The target is a radical SAM family protein from Actinophytocola oryzae, possibly a single domain of it: MRNLSALGVRSIKLSGGEPTVRGDLPEIIHTIHDHGMHTVTTTNGIRIRPAVLDATERCGAEFKFSIHRPDRTNDDVLGIRSFDLIRANMATCVERGIRFGINSVVTADVTQLMAPMARFASVHGARKISFIP

The starting design is a 69-residue minibinder: GIIITLPDGSLVIVFDPNPDGSGRPPLIVYFPAGVVPTDDDVAEIIRELRRLAEDDRRRRRRRRRRRRR

Modelled complex:
């Protein structure tokens, strides 16, 4: 960790599976912070344990939520009823001063969703939205 | 909004709805190098964000008027 910072590494992106279910995620966030680096945790945004929220807030870290539609039809994309939970977690982040961004998958046949998704990101206080293939 | 093309071919839109620092914070809209938005797509995104910012300002003005009365 110290050697990564000395090499100019500024940010660690945690992804793969669902990082927020890791029991040691708060410790990982703190360790990255102690080495002068920034954590971005990629998550579906459905359930975020208090310890993860606490570590993220204390370390000035952030989340990246995977959201693909600006309404409850997002549940059809994810295959689970989750949209209200994701919105509640975004609201919690805003309330606690935790920054977050959005990753949204956009294919050629749904490019008309980019403007509504950008509006959605702004309405909910996201700092970034990334449109990925 | 400010539009920036990065050396790797990615595109960034920086939209600040409230340059005076009030209200909503700036939003970064990012397209990785493999994604190619059209000029029309970019214009529509900017229009929607501007419309949202204008709607927010109107709502704030209405709340002030109700409190004053």
């Amino acid at each position: 960790m110290r050697n990564l910072s000395a090499l100019g590494v500024r940010s660690i992106k945690l992804s793969g599976g669902e990082p927020t279910v890791r029991g040691d995620l708060p410790e990982i966030i703190h360790t990255i912070h102690d080495h002068g680096m920034h954590t971005v945790t990629t998550t579906n945004g459905i359930r975020i344990r208090p310890a993860v929220l606490d570590a993220t807030e204390r370390c000035g870290a952030e989340f990246k939520f995977s959201i693909h539609r600006p309404d409850r039809t997002n549940d059809d994309v994810l295959g689970i009823r989750s949209f209200d939970l994701i919105r509640a977690n975004m609201a919690t982040c805003v309330e606690r001063g935790i920054r977050f961004g959005i990753n949204s998958v956009v294919t050629a046949d749904v490019t008309q969703l980019m403007a509504p998704m950008a509006r959605f990101a702004s309405v909910h206080g996201a700092r970034k939205i990334s449109f990925i293939p | 909004g400010i539009i920036i093309t990065l050396p790797d071919g990615s595109l960034v839109i920086v939209f600040d709805p409230n340059p005076d620092g009030s209200g909503r914070p700036p939003l970064i809209v990012y397209f990785p190098a493999g994604v190619v938005p059209t000029d029309d797509d970019v214009a529509e995104i900017i229009r929607e964000l501007r419309r949202l910012a204008e709607d927010d300002r109107r709502r704030r003005r209405r709340r002030r008027r109700r409190r004053r009365r």

The site combines a target helix, T111 to V123, with a strand, K128 to I132. The binder's third strand pairs with the target strand through backbone hydrogen bonds from I28 and Y30, while its first helix lies against the target helix. All structures and binding effects here are computed rather than measured. Each candidate is compared with the baseline, the best design so far, and every change is to a binder residue.

L27K is predicted to diminish binding greatly. The binder's L27, on the pairing strand, nestles among target A121, R127, K128 and I129, where helix and strand meet. With lysine, no reliable complex emerges, plausibly because a charge is costly to bury there.

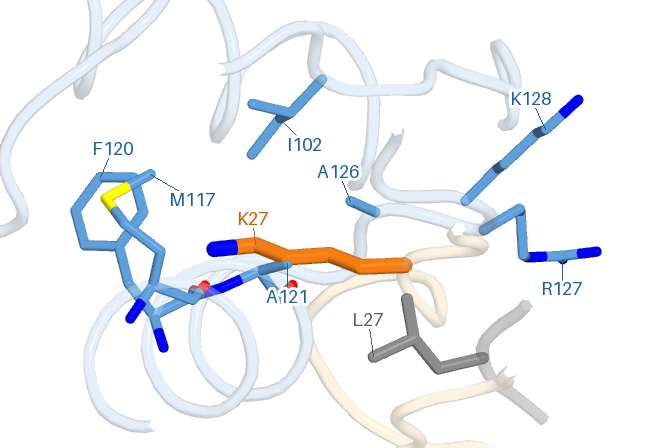
L27K (old side chain gray, new orange) overlaid on the baseline pose, near target A121, R127 and K128 (blue). These views use one predicted model apiece and draw its polar contacts as dashes; the description keeps to bonds found in a majority of the models.

With L49Y, computed binding goes down steeply. L49 on the binder helix rests against target A118, and the tyrosine version has no dependable placement. The ring may be too large for the space between the helices.

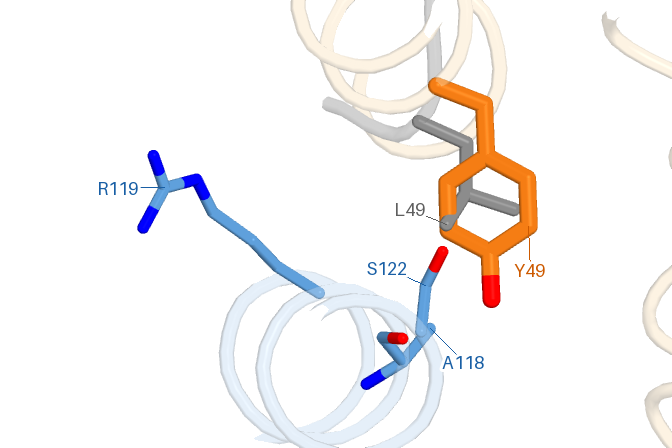
L49Y beside target A118, R119 and S122.

E48D is disfavored by the calculation. E48 reaches from the binder helix to touch target A115 and form a salt bridge with R119. Aspartate keeps the charge but only grazes A115, and the bridge disappears, as do contacts from binder L52 and D55 to R119. The shorter reach is a likely cause.

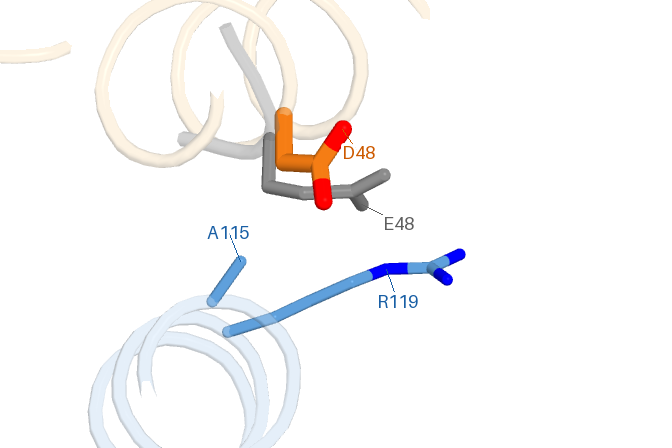
E48D with target A115 and R119.

P32F leaves computed binding essentially unchanged. P32, in the loop after the pairing strand, touches target I132. Phenylalanine keeps that contact, reaches S130 and adds a backbone hydrogen bond with F131. Losses elsewhere, including the bridge from binder D55 to target R119, may cancel these gains.

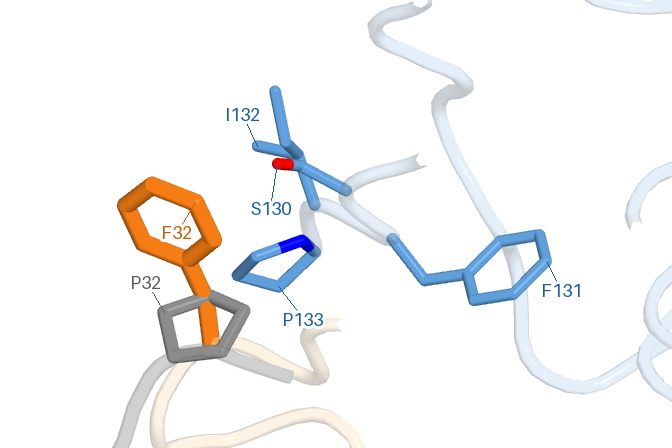
P32F along target S130 to P133.

For R51P, the predicted effect is negative. R51 only brushes target R119, and proline makes no lasting contact. The binder's E48 also loses its bridge to R119, which suggests that proline distorts the helix carrying both residues.

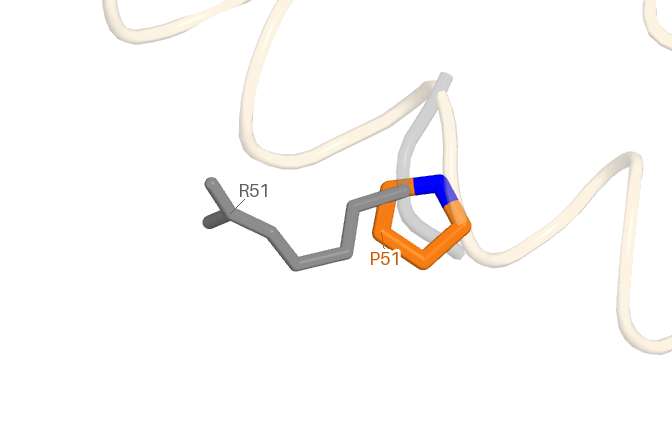
R51P, with no target residue near enough to draw.

L27R is strongly disfavored by the calculation. Leucine's contacts around target A121 and I129 give way to an unresolved binding mode. As with lysine, a long hydrocarbon stem apparently cannot make up for a charged tip.

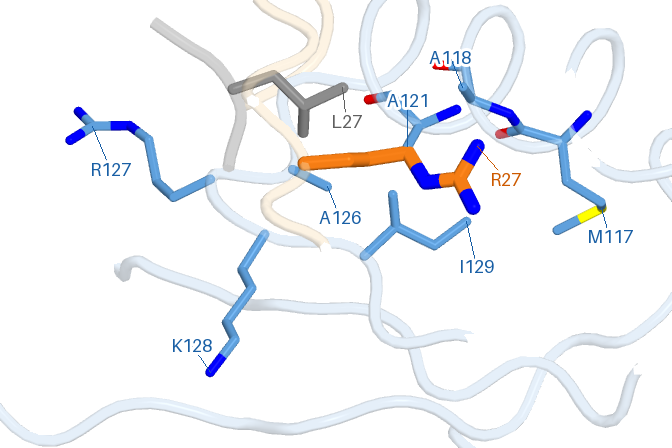
L27R overlaid on the baseline pose, near target A121, R127 and I129.

Combining L27A, Y30I and D55E sends computed binding far down. The changes shrink the leucine, remove the ring lying against target K128 and S130, and lengthen an acid that pairs with R119. The model cannot place this candidate with confidence, and the changes cannot be judged separately.

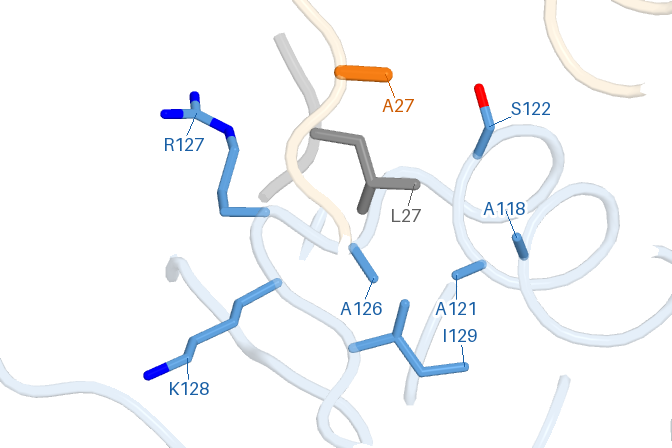
L27A overlaid on the baseline pose, near target A121, K128 and I129.

P26Y, L27E and F31L together have a large negative predicted effect. Binder P26 scarcely meets target R127, whereas F31 lies against M114 and F131. No trustworthy complex results. Another charge at position 27 is a reasonable suspect, though either companion change could contribute.

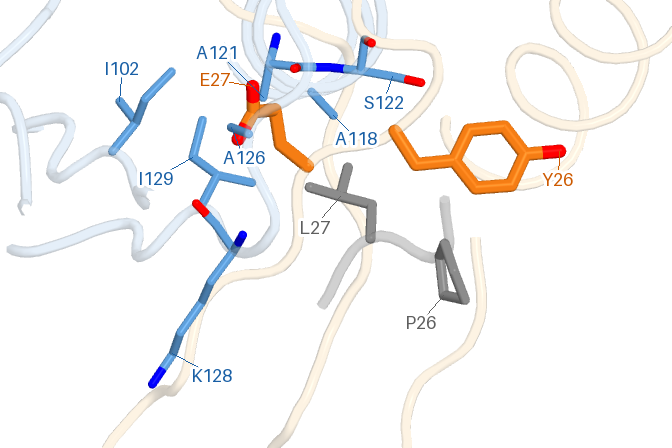
L27E and P26Y overlaid on the baseline pose, near target A121, A126 and I129.

D41F is predicted to diminish binding sharply. D41 on the binder helix leans against target M114, but phenylalanine gives that up and just skims T111. Binder R24 and P32 lose contacts too. Although a ring might seem a good partner for methionine, this position may need something smaller or more polar.

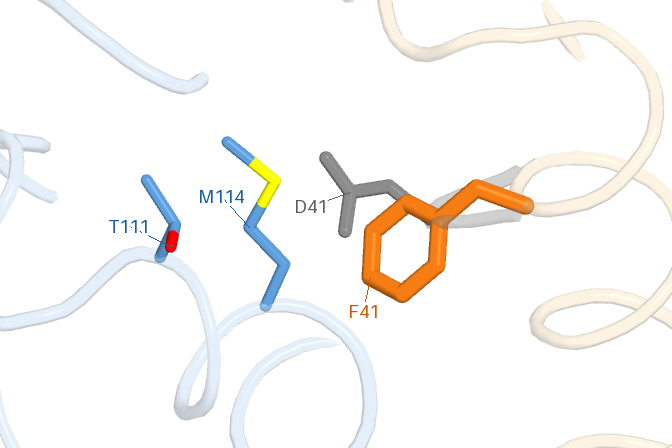
D41F near target T111 and M114.

L52A is predicted to boost binding, and it becomes the baseline. L52 on the binder helix touches target R119, S122 and V123, while alanine keeps only R119. Binder L27 gains S122, but R24 loses its hydrogen bond to V123 and P32 loses I132. Less bulk may let the binder settle better, though the contacts alone do not explain the gain.

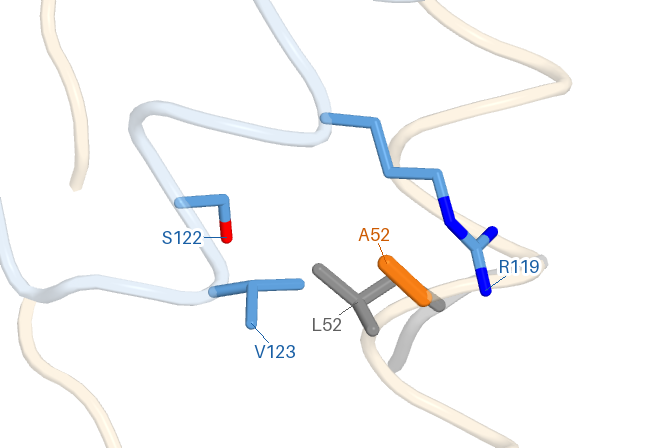
L52A facing target R119, S122 and V123.

With L27V, E48Q and A52E, computed binding goes down heavily. This candidate shortens the leucine, neutralizes an acid paired with target R119, and replaces the alanine touching R119 with a larger, charged residue. Its placement is uncertain, and any of the changes could be responsible.

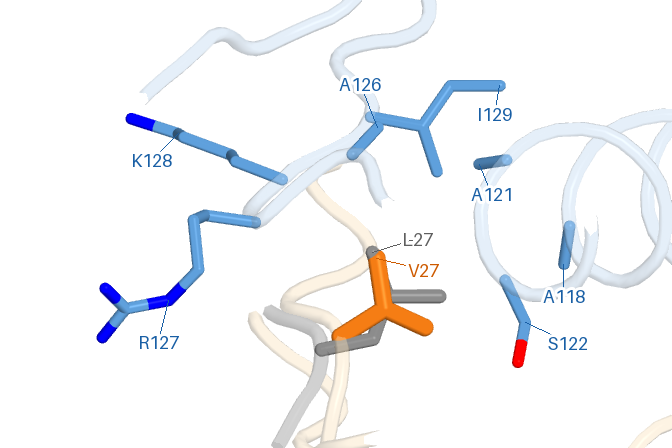
L27V near target A121, S122 and I129.

For Y30F, the predicted effect is strongly negative. Y30 lies against target K128 and S130 and shares backbone hydrogen bonds with I129 and F131. Removing just its hydroxyl leaves no credible docked structure. The contacts do not show why, since those hydrogen bonds do not involve the hydroxyl.

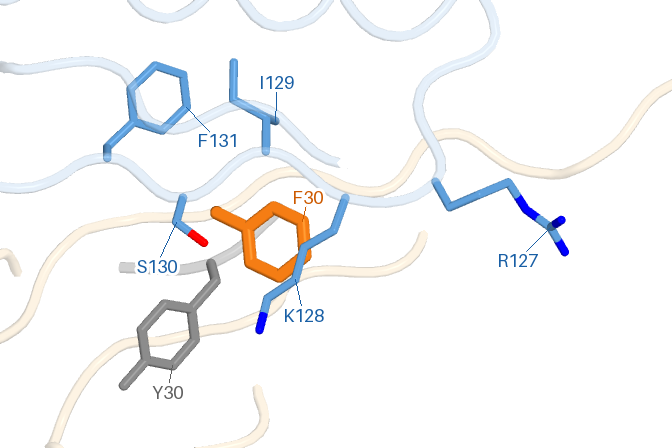
Y30F overlaid on the baseline pose, along target R127 to F131.

I28Y is disfavored by the calculation. On the pairing strand, both residues touch target K128 and form backbone hydrogen bonds with R127 and I129, so the contacts offer no explanation. Isoleucine may simply support the binder's own fold better.

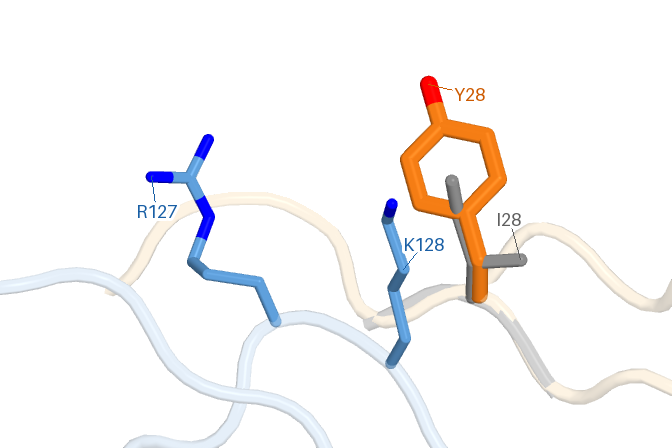
I28Y beside target R127 and K128.

R24K, L27F and E48D are jointly predicted to diminish binding by a wide margin. Lysine loses the binder loop's hold on target S122 and V123. Phenylalanine keeps the leucine's neighbors and adds A126. Aspartate still touches A115 and R119, but has a backbone hydrogen bond to R119 in place of the salt bridge. E48D was unfavorable alone, yet its share here is unknown.

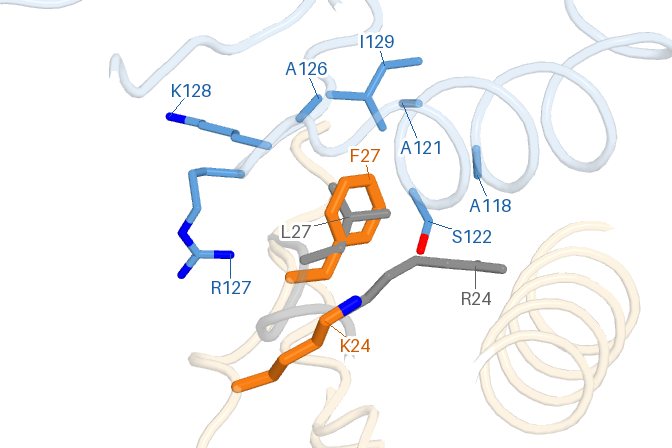
L27F and R24K near target A121, S122 and A126.

The calculation strongly disfavors R24K with L27A and Y30W. These changes alter the loop contact with target S122 and V123, trim the leucine and enlarge the ring over K128 and S130. No convincing complex remains to show which matters most.

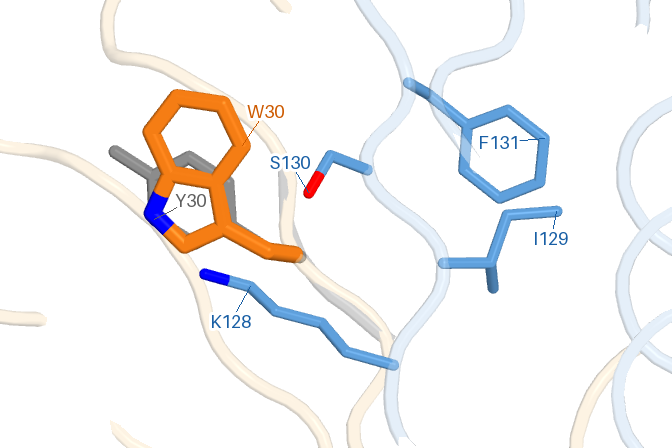
Y30W along target K128 to F131.

With P32A, computed binding goes up, and the change joins L52A in the baseline. Proline here only grazes target F131 and P133. Alanine touches I132 and forms a backbone hydrogen bond with F131, while binder V35 gains V106, F131 and I132. Unlike proline, alanine has a backbone NH, which probably extends the strand pairing. Phenylalanine made that bond on the earlier baseline without a net benefit, so small size may matter too.

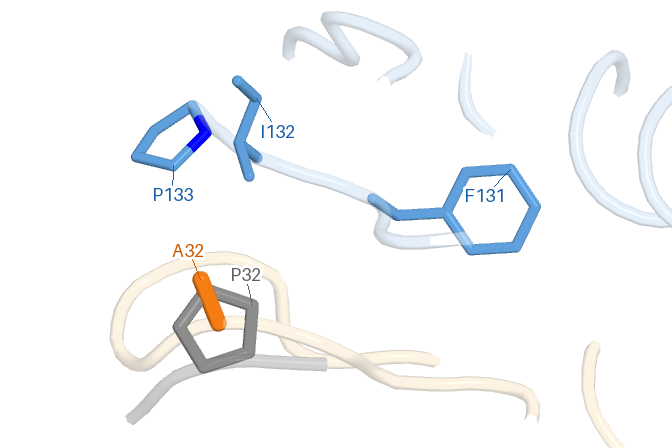
P32A beside target F131, I132 and P133.

R24L, G34E and D41Q together have a positive predicted effect, and all are carried forward. In the binder's loops, L24 rests against target S122 and V123, which arginine by now only brushes, and E34 reaches P133, where glycine had no stable contact. On the helix, Q41 trades M114 for a hydrogen bond to T111. Binder P25 and L27 gain neighbors, while A32 loses I132 and E48 loses some contact with R119. Better nonpolar contact and the new hydrogen bond may both help, but no change is tested alone.

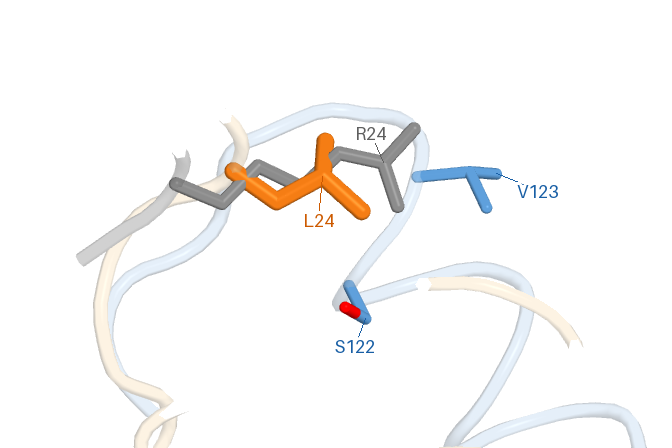
R24L against target S122 and V123.

The best design carries R24L, P32A, G34E, D41Q and L52A. It has a confidently modelled interface and far better predicted binding than the start: GIIITLPDGSLVIVFDPNPDGSGLPPLIVYFAAEVVPTDDQVAEIIRELRRAAEDDRRRRRRRRRRRRR

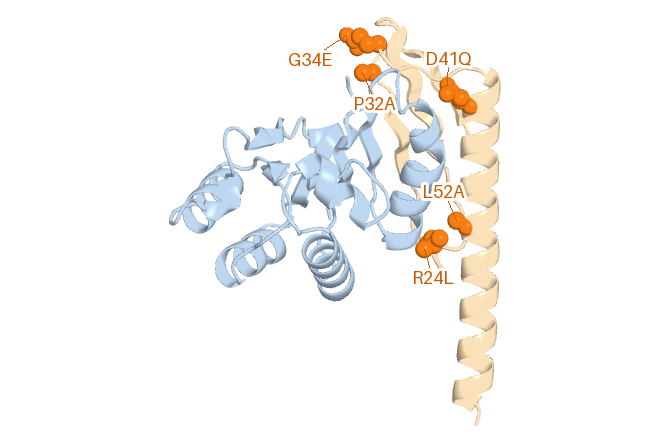
The final complex, with the target pale blue, the binder pale orange and the changed side chains as orange spheres.

Against this target, the predictions favor a binder strand that pairs with R127, I129 and F131 through the backbones of positions 28, 30 and 32. They prefer isoleucine to tyrosine at 28, tyrosine to phenylalanine at 30, and alanine to proline at 32. Binder V29, F31 and V35 supply nonpolar contact around target F131. Leucine is the choice at 27, beside target A121 and I129. Positive charge there is strongly disfavored, and the other replacements appear only in unfavorable combinations.

Along the target helix, the predictions favor modest nonpolar side chains, with leucine at binder position 49 facing A118 and alanine at 52 facing R119. Glutamate at 48 reaches R119 for a salt bridge, and D55 makes another. At the edges, binder L24 near V123, E34 near P133 and Q41 near T111 are supported only as a set. The calculations argue against phenylalanine at 41, tyrosine at 49, a shortened acid at 48 and proline within the helix at 51.